The starting design is an antibody Fv set against Energy transducer TonB from Sphingorhabdus, with loops from both chains resting on the target's strands and the loops beside them. All structures and binding outcomes here are computational predictions, not experimental measurements.

Target sequence: MAMKPILYTGICAAMLCAAPCSASSAEGSGVASSVEAITADYPVRALREGRQGTVIVQVTVAPDGRPKSCLVSSSSGHADLDRAACTSAMRAGGFPPISAQAGERHYLRKAEFRIEE

Starting design: VH: QVQLVQSGAEVKKPGASVKVSCKASGYTFTGYFISWVRQAPGQGIEWMGWINPGEGDPNYAQKVQGRVTMTTDRSTSTAYMDLRSLRSDDTAVYYCARFISPGRPGRRSGGNDWVWGQGTTVTVSS VL: DVVMTQSPLSLPVTLGQPASISCRSSQSLQLEPGNNLLNWFQQRPGQSPRRLIYKASNRDSGVPDRFSGSGSGTDFTLKISRVEAEDVGFYYCMQYLLLPYTFGGGTKVEIK

Residues are numbered sequentially along each chain, not by an antibody convention. The heavy chain covers target residues Q52 to T54 and S74 to A79. The light chain lies across target V35, I56, Q58, L71, S73, L108 and K110. Each mutant is compared with the parent sequence, meaning the best design up to that point.

We begin in CDR-H2, with E to N at heavy-chain position 55. By the model, this mutant is far less likely to bind. The glutamate rests against target A79 and hydrogen bonds to its backbone, although it also sits near the like charge of target D80. With asparagine, the model cannot place the antibody reliably, so there are no new contacts to inspect. A shorter, neutral side chain may fail to reach the backbone, and any relief of repulsion seems not to compensate.

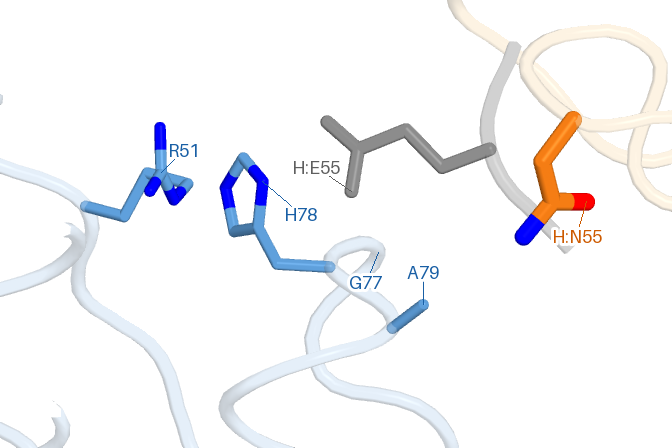
E to N at heavy-chain position 55, laid onto the parent's pose near target R51, G77, H78 and A79, with the old side chain gray, the new one orange and target residues blue. Here and below, any dashes link polar atoms that lie close in one sampled model; the text goes by what most predictions agree on, which may be fewer bonds.

In the same loop, N to Y at heavy-chain position 52 is disfavored by the calculation. The asparagine only grazes target G77, and the tyrosine mutant has no dependable binding arrangement. One possible reading is that an aromatic ring is too large for this spot: a sparse contact need not mean spare room.

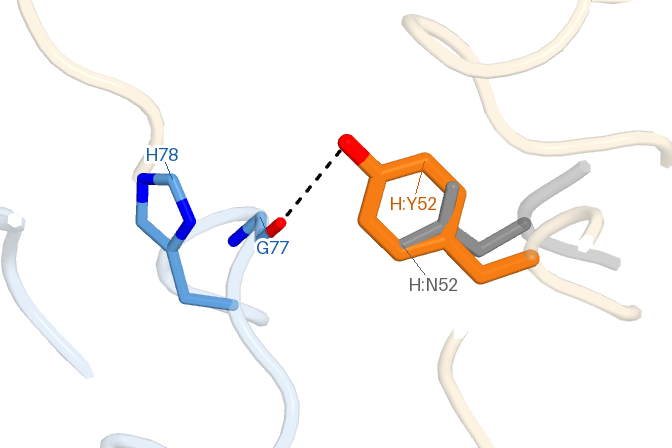
N to Y at heavy-chain position 52, with target G77 and H78.

Turning to CDR-L3, L to F at light-chain position 98 is predicted to be highly advantageous. Leucine lies against target Q58 and L108, whereas phenylalanine keeps L108 and exchanges Q58 for S34. CDR-L1 also gains hydrogen bonds, from light-chain S28 to target A32 and S34, and between the backbones of light-chain Q30 and target S34. The broad ring may bridge the target's strand and loop, holding the loop where CDR-L1 can engage it. F98 enters the parent sequence.

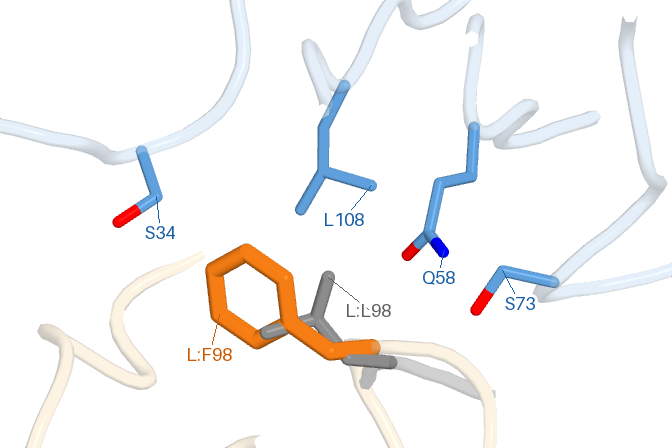
L to F at light-chain position 98, with target S34, Q58, S73 and L108.

The substitution S to T at heavy-chain position 101, in CDR-H3, is strongly disfavored by the calculation. Serine fits against target S75 and hydrogen bonds to its backbone. Threonine still has a hydroxyl, yet the model finds no convincing placement for the mutant. Its extra methyl group may crowd the site or turn the hydroxyl away from its partner.

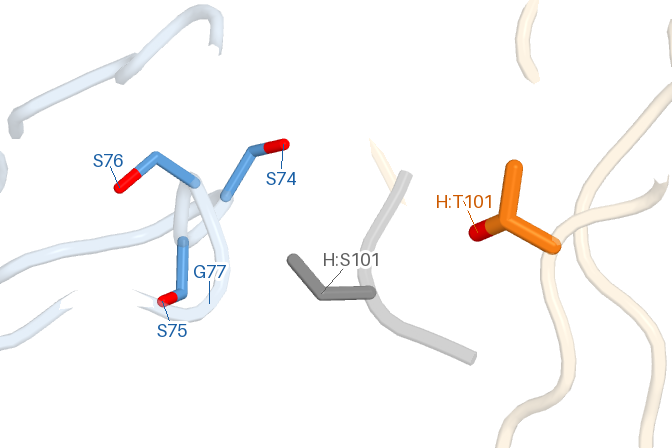
S to T at heavy-chain position 101, laid onto the parent's pose beside target S74 to G77.

With E to F at light-chain position 32, in CDR-L1, the antibody is much less likely to bind, by the model. The glutamate forms a salt bridge with target K110. Phenylalanine cannot supply that charge, and the mutant's position on the target becomes uncertain. The lysine probably needs an acidic partner more than a hydrophobic neighbor.

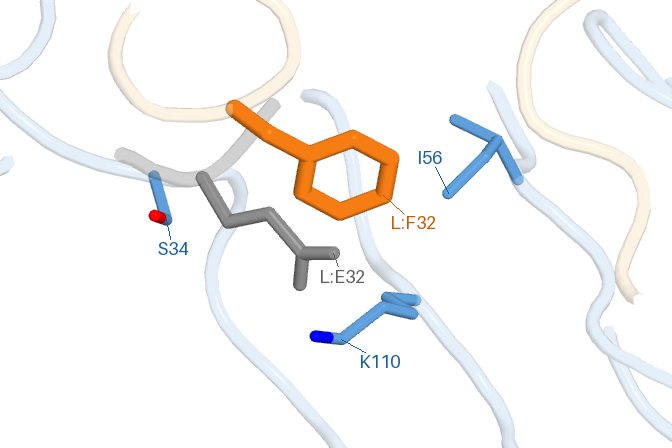
E to F at light-chain position 32, with target S34, I56 and K110.

Back in CDR-H3, G to Y at heavy-chain position 103 is predicted to be severely damaging. The glycine backbone hydrogen bonds to target T54, S74 and S75. Tyrosine loses these bonds and merely brushes target G53, T54 and S75. Heavy-chain S101 gains a bond to target S74, while light-chain L97 loses touch with target I56. Glycine's lack of a side chain probably lets the main chains approach closely enough to pair.

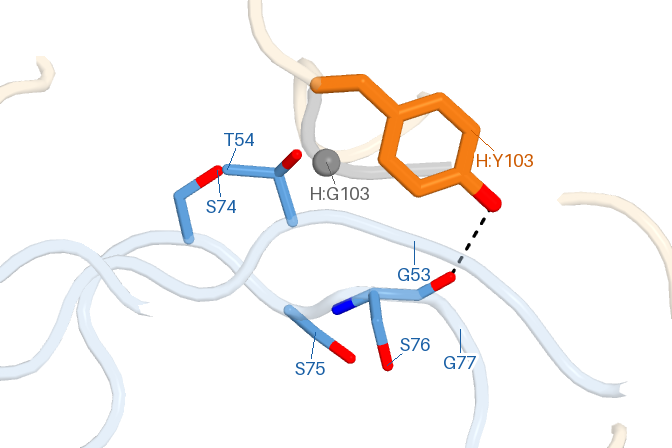
G to Y at heavy-chain position 103, with target G53, T54 and S74 to G77.

Changing D to E at heavy-chain position 57 is predicted to be tolerated, with essentially no effect. Aspartate makes only glancing contact with target A79, and glutamate makes no persistent contact at all. The charge is conserved and there is little to lose, which may explain the indifference. The parent sequence keeps D57.

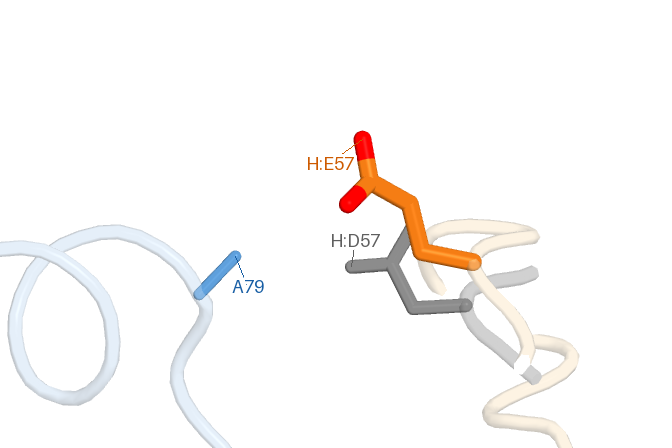
D to E at heavy-chain position 57, with target A79.

The calculation favors Q to L at light-chain position 30. Glutamine contributes a backbone hydrogen bond with target S34. Leucine retains it, adds a bond from its own backbone to target S33, and settles against target V31 and S33. The nonpolar side chain seems to give this target loop a surface to lie on while the main chain does the hydrogen bonding. L30 joins F98 in the parent sequence.

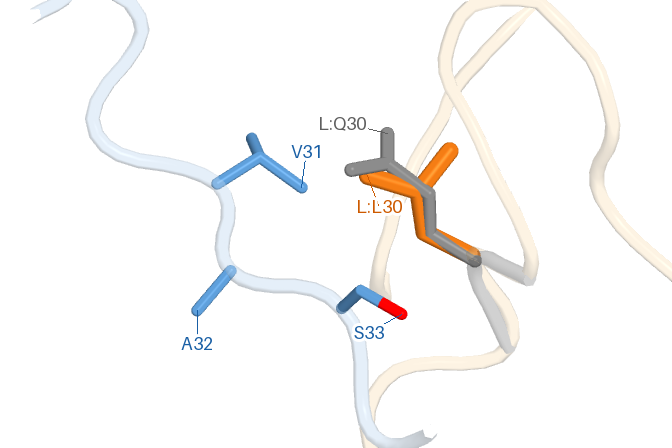
Q to L at light-chain position 30, with target V31, A32 and S33.

Next comes G to D at heavy-chain position 110, in CDR-H3, and by the model this mutant is more likely to bind. Neither residue has a lasting contact with the target, so the contacts do not explain the gain. An effect on loop shape or overall charge is conceivable, but speculative. D110 is carried forward with L30 and F98.

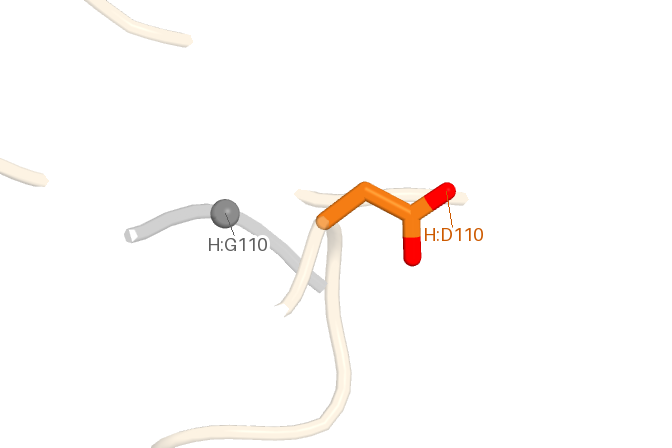
G to D at heavy-chain position 110, with no target residue near enough to be drawn.

The substitution L to S at light-chain position 97 is predicted to be very damaging. Leucine nestles against target V35, I56 and L108, and its backbone hydrogen bonds to target S73. Serine keeps only the backbone bond. Light-chain L31 gains a backbone bond with target V35, but contacts are lost between heavy-chain W50 and target V72, heavy-chain G103 and target S74, and light-chain S28 and target A32. A small polar residue probably leaves the hydrophobic patch uncovered and loosens the wider interface.

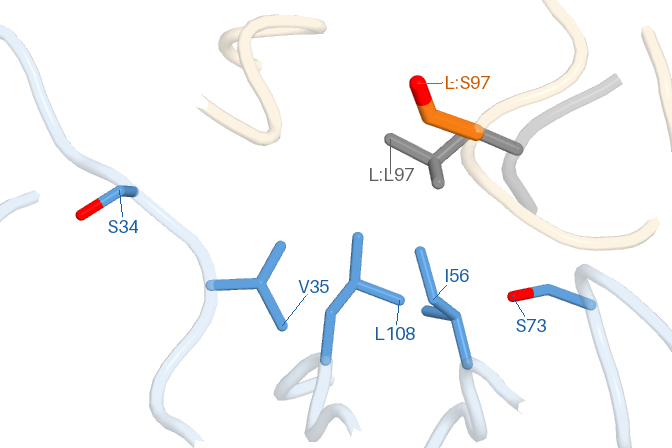
L to S at light-chain position 97, with target S34, V35, I56, S73 and L108.

A little further along CDR-L3, L to E at light-chain position 99 is heavily disfavored by the calculation. Both residues hydrogen bond through their backbone to target Q58, but only leucine lies against target L71 and S73. Light-chain L31 again gains its bond with target V35, while heavy-chain W50 leaves target V72 and light-chain S28 loses its bonds to target A32 and S34. The likely cost is lost packing together with a charge placed beside a nonpolar surface.

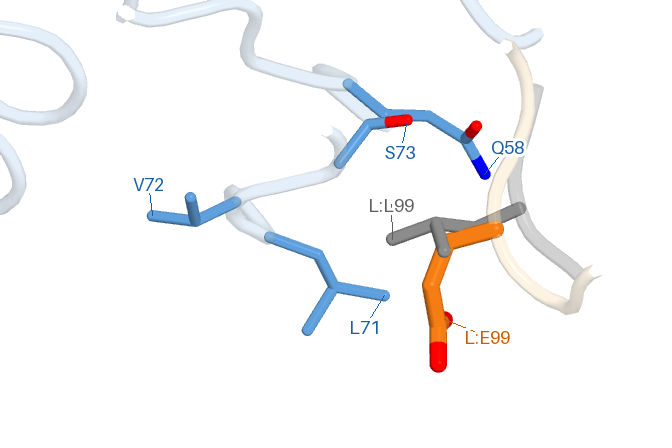
L to E at light-chain position 99, with target Q58, L71, V72 and S73.

In CDR-H1, F to L at heavy-chain position 33 makes binding far less likely, by the model. The phenylalanine ring covers target S75 and G77, whereas leucine scarcely reaches S75. Light-chain L30 gains contact with target A32, but heavy-chain G103 loses its bond to target S74, and light-chain S28 its bonds to target A32 and S34. Hydrophobicity alone appears insufficient: small target residues expose their backbone, which a flat ring covers well.

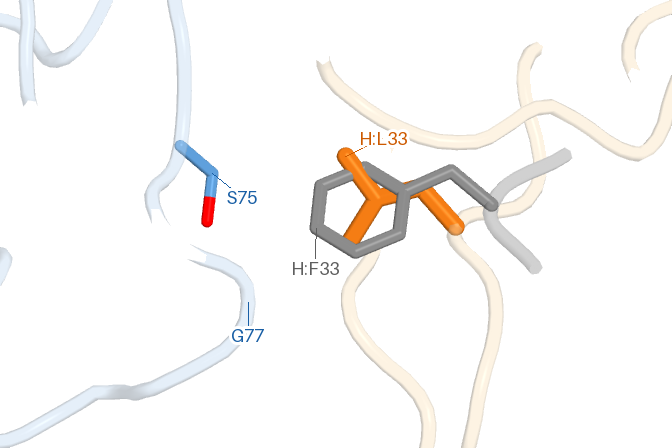
F to L at heavy-chain position 33, with target S75 and G77.

The substitution L to G at light-chain position 99 is predicted to be damaging. The backbone bond to target Q58 survives, but the packing against target L71 and S73 disappears. New contacts from heavy-chain W50 to target S75 and from heavy-chain N52 to the backbone of target G77 do not make up the difference. Glycine and glutamate lose the same packing, which suggests that the leucine side chain itself matters. Glutamate's larger penalty may reflect its charge.

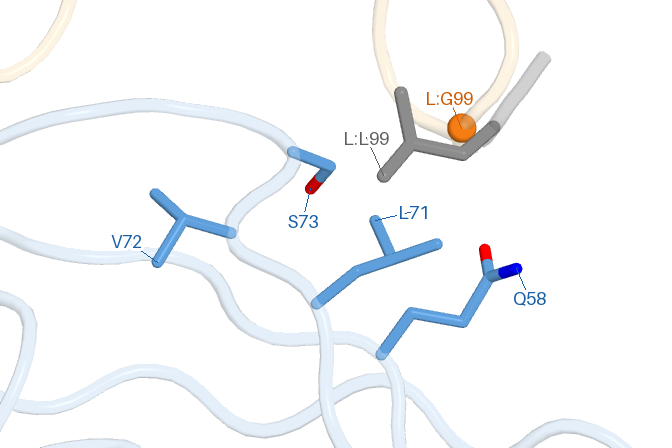
L to G at light-chain position 99, with target Q58, L71, V72 and S73.

For F to Y at light-chain position 98, the calculation strongly disfavors the mutant. Tyrosine keeps phenylalanine's contact with target L108 but loses target S34. Light-chain S28 also loses its bonds to target A32 and S34, and light-chain L30 its bond to target S33. The added hydroxyl may push the target loop away. Neither leucine nor tyrosine rests against S34, which supports the inference that phenylalanine helps by steadying that loop.

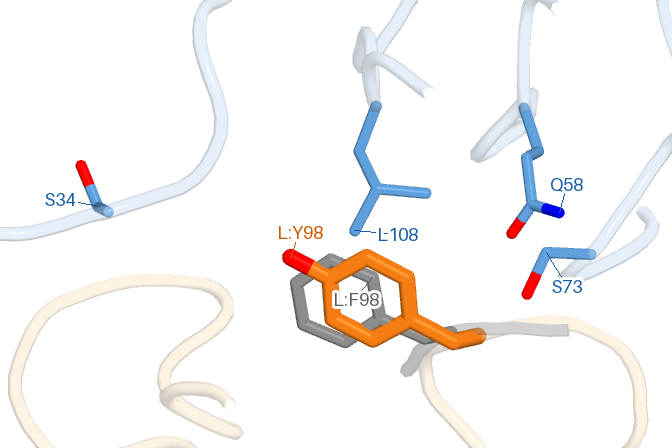
F to Y at light-chain position 98, with target S34, Q58, S73 and L108.

The best design overall combines L to F at light-chain position 98, Q to L at light-chain position 30 and G to D at heavy-chain position 110. Its interface is modelled with confidence, and it is predicted to be far more likely to bind than the starting design.

Final design: VH: QVQLVQSGAEVKKPGASVKVSCKASGYTFTGYFISWVRQAPGQGIEWMGWINPGEGDPNYAQKVQGRVTMTTDRSTSTAYMDLRSLRSDDTAVYYCARFISPGRPGRRSDGNDWVWGQGTTVTVSS VL: DVVMTQSPLSLPVTLGQPASISCRSSQSLLLEPGNNLLNWFQQRPGQSPRRLIYKASNRDSGVPDRFSGSGSGTDFTLKISRVEAEDVGFYYCMQYLFLPYTFGGGTKVEIK

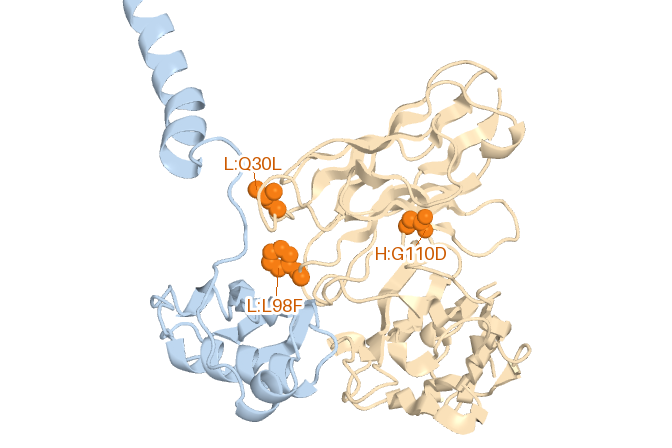
The final complex, with the target pale blue, the binder pale orange and side chains that differ from the start as orange spheres.

What does this target want from a binder? On the light chain, the predictions favor nonpolar side chains: L97 against target V35, I56 and L108, L99 against target L71 and S73, F98 between target S34 and L108, and L30 along the target loop around S33. They also favor an acid at position 32, facing target K110. Avoid a small polar residue at 97, a charge or a missing side chain at 99, a hydroxyl on the ring at 98, and an uncharged ring at 32.

On the heavy chain, the predictions favor a close fit to the target's backbone, with flat F33 over target S75 and G77, small S101 and G103 beside the S74 and S75 segment, and the long E55 reaching target A79. D110 is favored for reasons the contacts leave open, and position 57 accepts either acid. Avoid added bulk at 52, 101 and 103, and avoid the smaller leucine at 33 or asparagine at 55.